# Fitting a nanobody to an acidic helical surface

A surface that mixes nonpolar side chains with carboxylates poses a double problem: a binder must cover the nonpolar groups without stranding the charges away from water or a polar partner. The target here, a carrier domain-containing protein from Micromonospora, presented such a surface on its helices and adjoining loops. All structures and outcomes below were predicted by computer, and none was tested experimentally.

Target sequence: MDDIERAIHDFIADVLLEGEDISFDERTPLLEHRLIDSLNVEELIAFVESTYSITLSDWPHSKWETIQNMAGLIRAHSPTISGGRHAQNRRHA

Starting nanobody: QVQLVESGGGVVQAGGSLRLSCAASGSISSVHVMAWYRQAPGNVRRLVAAIFMRSGSTNYEDSVRGRFTISRDNAENTVSLQMNSLKPEDTAIYYCNVWFRSAETGRILNSWGQGTQVTVSS

In silico complex, binder last:
């Protein structure tokens, strides 16, 4: 699990589940009733959007169904996580 | 319903240190995450460091790892950011953010501080 996936995982475990002993990983579907009910989805969305400056609500849930999928959207679209694909190198000269 | 008091900002020479502090108070049943973000002119606000209050787990931006340390203070609902080996690129407004369960509504909410300026001169 990378640092983005770990941050999302820890928010779910510590904030949404409040330390309840429920096993899950980056591949676990988030909206199954055993993990997160629909009310907690709004809080998770708010955390991701405020932390990574993206508009996750623009995407259907099927695009961020797991922590792994959500982290993928963050990497692709967050201005604060601009690691791999940055075309600005040439225009700064 | 919730107040964040930030302190510790200021002006420092490159290579120096500062310690930021943030205390949350008000209608809080429990504090879950406390974090520091920073915003330099012309940029979006970025996460610097977070601490998950139940587990003690921490998360850092790569550029500050090994130089900055977020920690829980002995004072209730208080977090500090120790900032060592400061560089001019650390210059920004630093904002505290807290995720908490409201004593008034029972919901998980977040709140932002007003920000404190950190300026690192070369």
């Amino acid at each position: 699990m990378d640092d983005i996936e770990r941050a999302i995982h820890d928010f779910i475990a510590d904030v949404l589940l409040e330390g309840e002993d429920i096993s899950f990983d980056e591949r676990t579907p988030l909206l199954e009733h055993r993990l997160i009910d629909s009310l907690n989805v709004e809080e998770l969305i708010a955390f991701v959007e405020s932390t990574y400056s993206i508009t996750l609500s623009d995407w259907p849930h099927s695009k961020w169904e797991t922590i792994q999928n959500m982290a993928g959207l963050i990497r692709a679209h967050s201005p604060t996580i601009s690691g791999g694909r940055h075309a600005q190198n040439r225009r700064h000269a | 319903q919730v107040q964040l008091v930030e302190s510790g900002g200021g002006v420092v020479q490159a290579g120096g240190s500062l310690r930021l502090s943030c205390a949350a108070s008000g209608s809080i049943s429990s504090v879950h995450v406390m974090a520091w973000y920073r915003q330099a002119p012309g940029n979006v606000r970025r996460l610097v460091a977070a601490i998950f209050m139940r587990s003690g787990s921490t998360n850092y931006e790569d550029s500050v790892r090994g130089r900055f340390t977020i920690s829980r203070d002995n004072a209730e609902n208080t977090v500090s950011l120790q900032m060592n080996s400061l560089k001019p690129e650390d210059t920004a407004i630093y904002y505290c953010n807290v995720w908490f369960r409201s004593a008034e509504t029972g919901r998980i909410l977040n709140s932002w501080g007003q920000g404190t300026q950190v300026t690192v001169s070369s």

Residues are numbered sequentially along each chain, not by an antibody scheme. In each round, a script made substitutions in the parent sequence, the best nanobody up to that point.

## 1. Phe52Ile

Phe52, in the nanobody's CDR2 loop, lay against target Asp10, Phe11 and Asp14. Replacing it with isoleucine was predicted to diminish binding sharply. No reliable binding arrangement emerged, perhaps because a smaller, branched side chain could not reproduce the ring's broad contact.

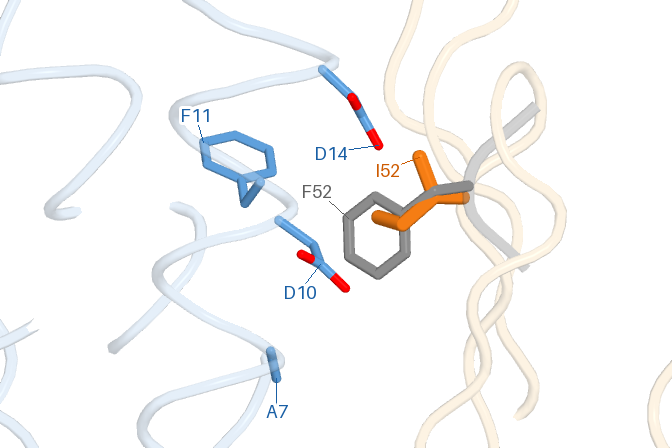
Phe52Ile is shown with the old side chain in gray, the new one in orange, and target Ala7, Asp10, Phe11 and Asp14 in blue. The close-ups each come from a single predicted structure, whose polar contacts are dashed; a bond that most other predictions lack is treated as absent in the text.

## 2. Phe52Val + Arg54Ser

The same ring was replaced along with Arg54, which touched target Glu18 and hydrogen-bonded to its backbone. The calculation strongly disfavored the pair. The nanobody could not be placed with confidence, and either lost side chain might have been responsible.

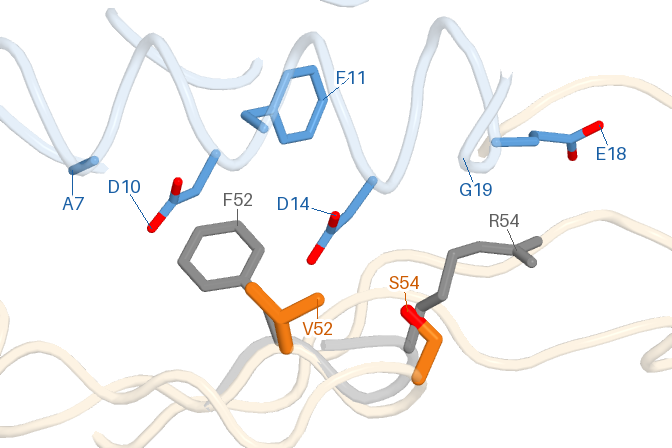
Phe52Val + Arg54Ser is laid onto the parent's pose beside target Asp10, Phe11, Asp14 and Glu18.

## 3. Ile108Leu

Ile108, in CDR3, rested on target Val15 and Glu43, and its backbone hydrogen-bonded to the latter. Leucine was predicted to boost binding and entered the parent sequence.

Leu108 gave up that hydrogen bond but also reached target Phe11, which binder Trp99 released. Binder Arg101 gained a salt bridge to target Glu43. Moving the branch one carbon outward probably suited the nonpolar patch better.

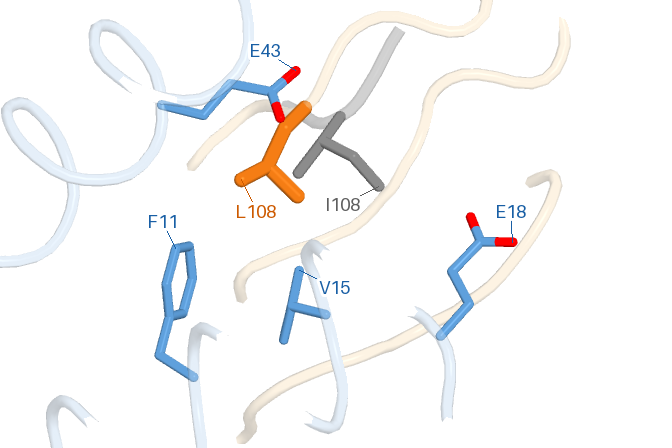
Ile108Leu is shown with target Phe11, Val15, Glu18 and Glu43.

## 4. Arg107Lys + Leu108Ile

In CDR3, Arg107 only grazed target Leu39, while Leu108 touched target Phe11, Val15 and Glu43. The variant was predicted to bind worse. Lys107 brushed target Glu43, and Ile108 recovered its backbone hydrogen bond but lost target Phe11. This agreed with a preference for leucine, although the lysine might also have contributed.

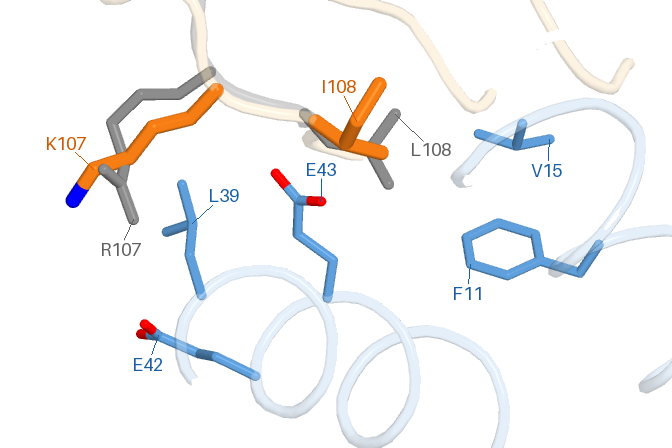
Arg107Lys + Leu108Ile appears beside target Phe11, Val15, Leu39 and Glu43.

## 5. Phe52Val + Leu108Pro

In this parent, Phe52 met target Ala7, Asp10 and Phe11, sharing the last with Leu108. Changing both was expected to hurt binding severely. No dependable complex was obtained. Valine offered less surface and proline could have distorted CDR3, but their effects were not separable.

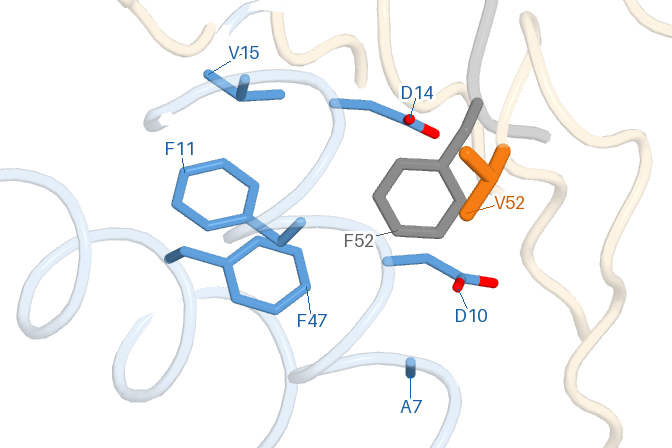
Phe52Val is shown among target Ala7, Asp10, Phe11 and Asp14.

## 6. His32Leu + Val33Tyr

In CDR1, His32 lay on target Val15, and Val33 scarcely reached target Phe11, Val15 and Phe47. The calculation favored the two substitutions, and both were carried forward.

Leu32 touched target Val15 and Glu18, while Tyr33 settled against target Phe47. In the binder's framework, Tyr37 regained a hydrogen bond to target Thr51, and Leu47 contacted the same residue. Fuller coverage of nonpolar surface plausibly explained the gain, which belonged to the pair together.

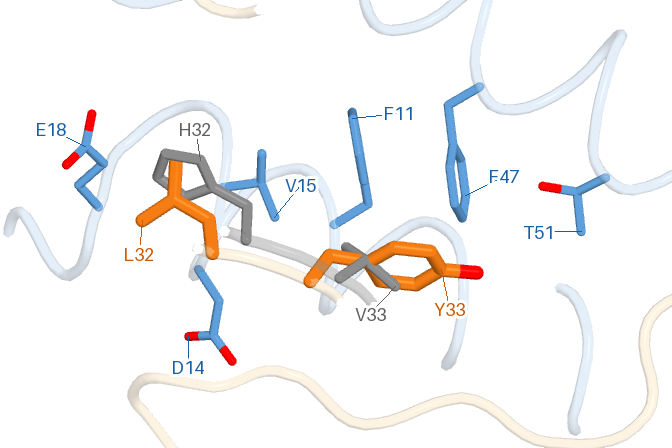
His32Leu + Val33Tyr is shown with target Phe11, Val15, Glu18 and Phe47.

## 7. Ser55Thr + Trp99Tyr

Ser55, in CDR2, hydrogen-bonded to target Asp14, and Trp99, in CDR3, spanned target Phe11, Glu43, Ala46 and Phe47. These substitutions were predicted to diminish binding. Thr55 kept the hydrogen bond, whereas Tyr99 gained target Val15 but lost Glu43 and Ala46. The smaller ring was a likely, though unisolated, cause.

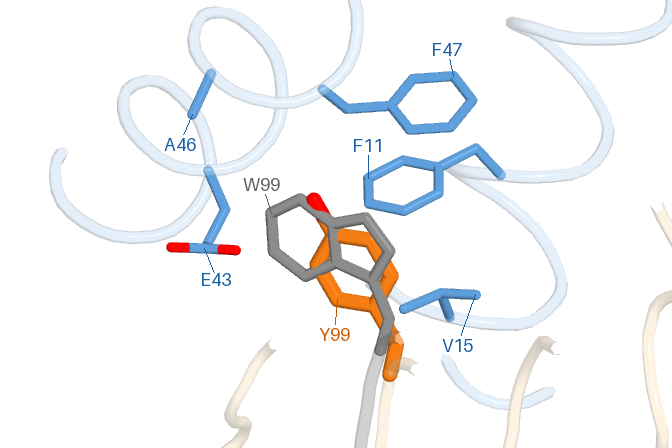
Trp99Tyr appears with target Phe11, Val15, Glu43, Ala46 and Phe47.

## 8. Phe52Trp + Arg54Val

Phe52 now covered target Asp10, Phe11, Asp14 and Val15, while Arg54 formed a salt bridge with target Asp14 and touched Glu18. The variant was predicted to bind far worse.

Trp52 additionally reached target Ala7 and Phe47, but Val54 made no lasting contact, and binder Ser57 lost its hydrogen bond to target Asp10. The larger ring may have crowded the site, or the polar losses may have outweighed the extra packing.

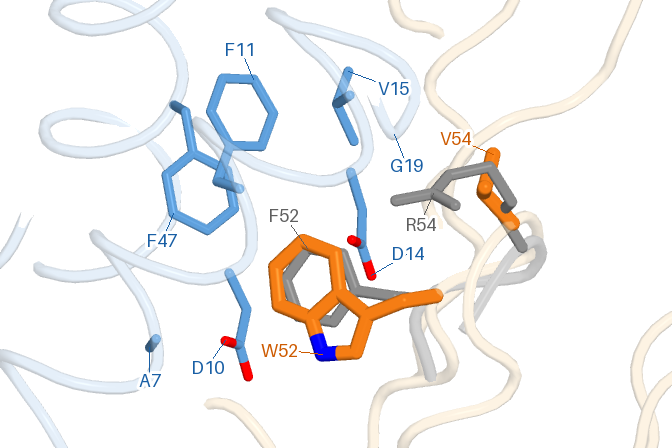
Phe52Trp + Arg54Val is shown with target Ala7, Asp10, Phe11, Asp14, Val15 and Phe47.

## 9. Arg54Ser + Leu108Ser

Serines replaced Arg54, the partner of target Asp14, and Leu108, which sat on target Val15 and Glu43. This was expected to hurt binding greatly. Ser54 had no stable partner, and Ser108 only skimmed the target. The short, polar side chains probably sacrificed both charge pairing and nonpolar burial.

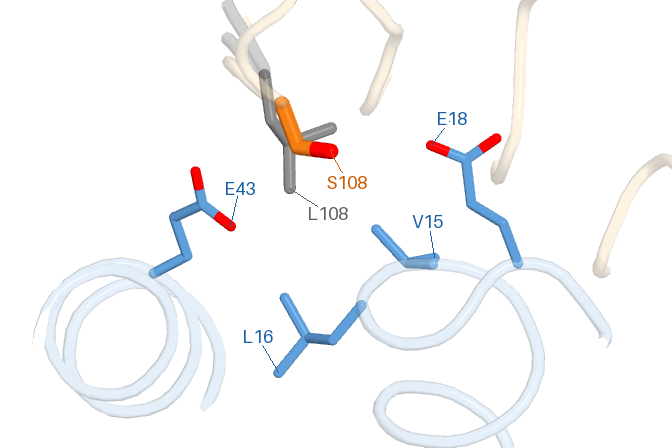
Leu108Ser appears beside target Val15, Leu16, Glu18 and Glu43.

## 10. Met53Arg

Met53, in CDR2, had no persistent contact with the target. Arginine left predicted binding essentially unchanged and was not retained. It found no partner either, suggesting that positive charge alone offered little at this position.

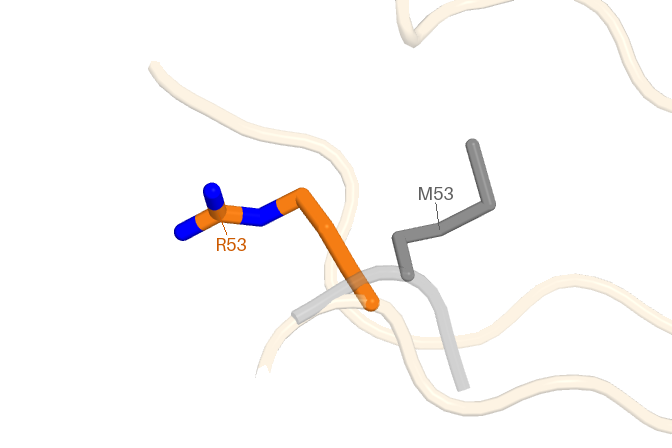
Met53Arg is shown with no target residue close enough to draw.

## 11. Tyr33Arg + Arg54Asn

Tyr33 leaned on target Phe47, while Arg54 engaged target Asp14 and Glu18. Together, the substitutions were predicted to boost binding, and the variant became the parent sequence.

Arg33 lay against target Val15 and Phe47, whereas Asn54 made no regular contact. Binder Asn59 replaced Ser57 in hydrogen-bonding to target Asp10, and Trp99 reached target Val15. Arginine's long hydrocarbon stem may have supplied packing while its charge complemented the acidic surroundings. The salt bridge from position 54 was evidently dispensable in this setting.

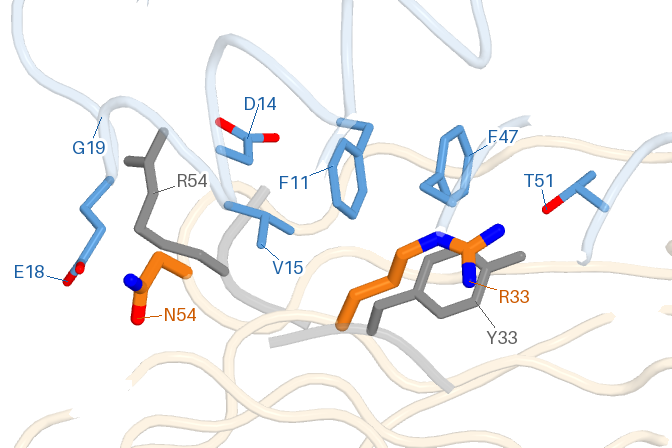
Tyr33Arg + Arg54Asn is shown with target Asp14, Val15, Glu18 and Phe47.

## 12. Ser57Ala

By now Ser57, in CDR2, only brushed target Asp10 and Asp14. The calculation was indifferent to alanine, and serine stayed. Ala57 made the same faint contacts, so the hydroxyl apparently contributed little in this parent.

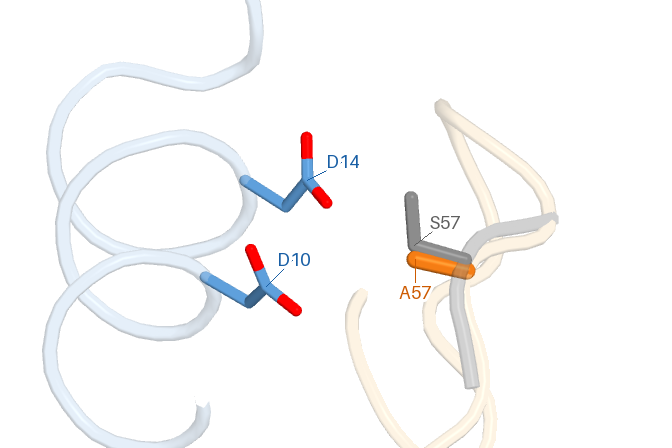
Ser57Ala appears beside target Asp10 and Asp14.

## 13. Arg33Leu + Leu108Phe

Arg33 touched target Val15 and Phe47, and Leu108 touched target Val15 and Glu43. Their replacement was strongly disfavored by the calculation.

Leu33 exchanged target Val15 for Phe11, and Phe108 added target Leu16 and Glu18. Meanwhile, binder Leu32 lost target Glu18, and Trp99 lost target Val15. The bulky ring may have gained surface at its neighbors' expense, while a positive charge also disappeared.

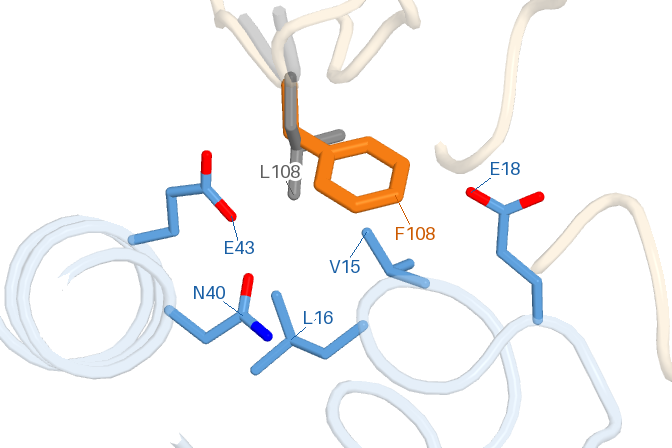
Leu108Phe is shown among target Val15, Leu16, Glu18 and Glu43.

## 14. Arg101Gln + Leu108Val

In CDR3, Arg101 formed a salt bridge with target Glu18, and Leu108 covered target Val15 and Glu43. The double substitution was predicted to diminish binding steeply. No trustworthy pose remained to inspect, but removing a charge while shortening a nonpolar side chain plausibly loosened the loop's hold.

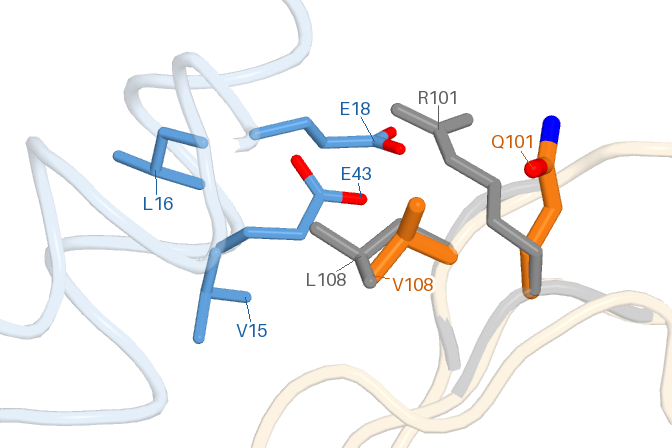
Arg101Gln + Leu108Val is laid onto the parent's pose beside target Val15, Leu16, Glu18 and Glu43.

## 15. Leu32Lys + Trp99Phe

Leu32 contacted target Val15 and Glu18, and Trp99 spread across target Phe11, Val15, Glu43 and Phe47. This variant was predicted to bind much worse.

Lys32 retained only target Val15, and Phe99 only the target's two phenylalanines. The nanobody shifted, losing Tyr37's hydrogen bond and Leu47's contact with target Thr51. A smaller ring and a charge beside nonpolar surface could each have unsettled the fit.

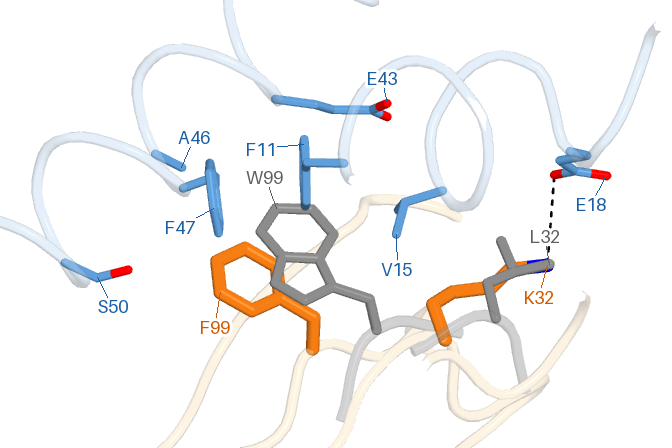
Leu32Lys + Trp99Phe appears with target Phe11, Val15, Glu18, Glu43 and Phe47.

## 16. Trp99Phe + Leu108Ile

Trp99 and Leu108 shared target Val15 and Glu43, with the tryptophan also meeting both target phenylalanines. Substituting the two was expected to hurt binding badly. The binding geometry became uncertain. Isoleucine had already fared worse than leucine, and shrinking the neighboring ring may have compounded the loss.

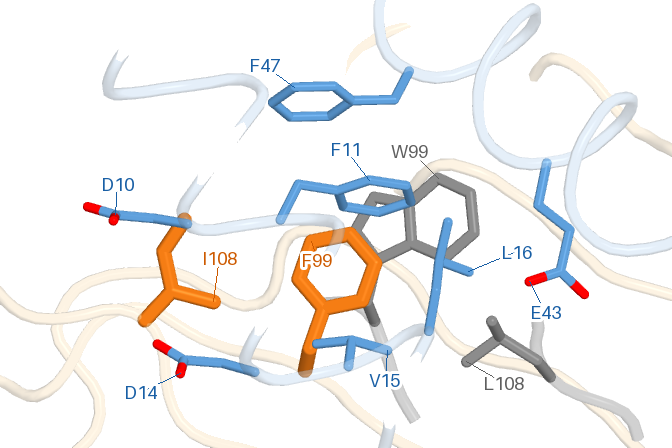
Trp99Phe + Leu108Ile is shown with target Phe11, Val15, Glu43 and Phe47.

## 17. Arg33Leu

Arg33, resting on target Val15 and Phe47, was this time changed alone. The calculation disfavored leucine.

Leu33 kept both contacts and added target Phe11, so lost packing did not explain the result. Arginine's charge may have mattered, as may a new close approach between binder Arg65 and the like-charged target Arg6. The penalty was smaller than in round 13, implying that Phe108 had imposed a further cost there.

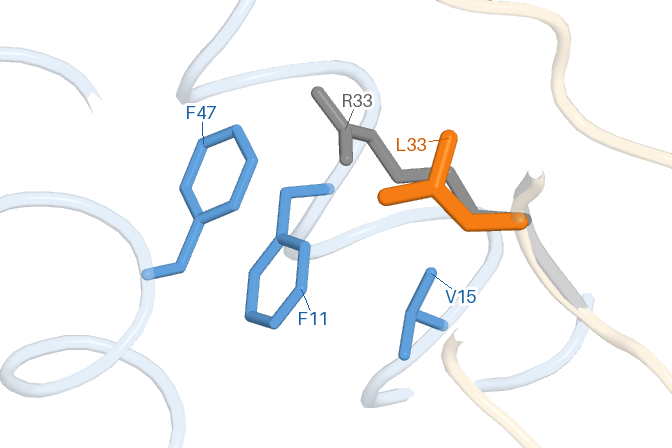
Arg33Leu appears beside target Phe11, Val15 and Phe47.

## 18. Leu32Tyr + Phe52Ile

Leu32 met target Val15 and Glu18, while Phe52 lay along target Asp10, Phe11, Asp14 and Val15. With both replaced, the nanobody was predicted to bind far worse. It adopted no convincing pose, echoing Phe52Ile alone and leaving the tyrosine's effect unknown.

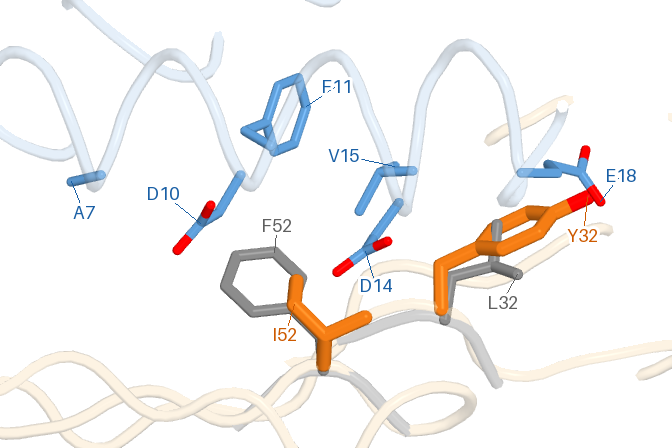
Leu32Tyr + Phe52Ile is laid onto the parent's pose beside target Asp10, Phe11, Asp14, Val15 and Glu18.

## What the target asked of a binder

The best design came from round 11 and was predicted to bind far better than the starting nanobody. It carried His32Leu + Val33Arg + Arg54Asn + Ile108Leu.

Final nanobody: QVQLVESGGGVVQAGGSLRLSCAASGSISSVLRMAWYRQAPGNVRRLVAAIFMNSGSTNYEDSVRGRFTISRDNAENTVSLQMNSLKPEDTAIYYCNVWFRSAETGRLLNSWGQGTQVTVSS

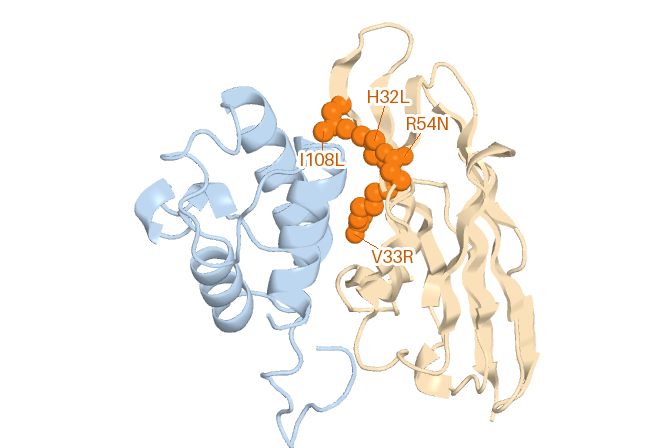
The final complex is shown with the target in pale blue, the binder in pale orange, and side chains that differ from the start as orange spheres.

The predictions favored well-fitted coverage of target Phe11, Val15 and Phe47. On the binder, that meant a phenyl ring at 52, leucine's particular branching at 108 and, on the evidence of paired substitutions only, a broad tryptophan at 99 and a nonpolar leucine at 32. At 33, the long, cationic arginine was preferred to leucine.

Polar contacts surrounded this core in the confidently modelled final complex. Binder Ser55, Asn59, Arg65 and Arg101 paired with target Asp14, Asp10, Asp3 and Glu18, respectively, while framework Tyr37 and Arg46 hydrogen-bonded to target Thr51 and the Thr80 backbone. None of these was tested alone. The single substitutions at binder positions 53 and 57 mattered little.

The predictions argued against branched aliphatic residues at 52, smaller rings at 99, and smaller, bulkier or differently branched residues at 108, although most were tried in pairs. They also cautioned against bulk for its own sake, since variants with larger rings at 52 or 108 reached more target residues from those positions and were still strongly disfavored.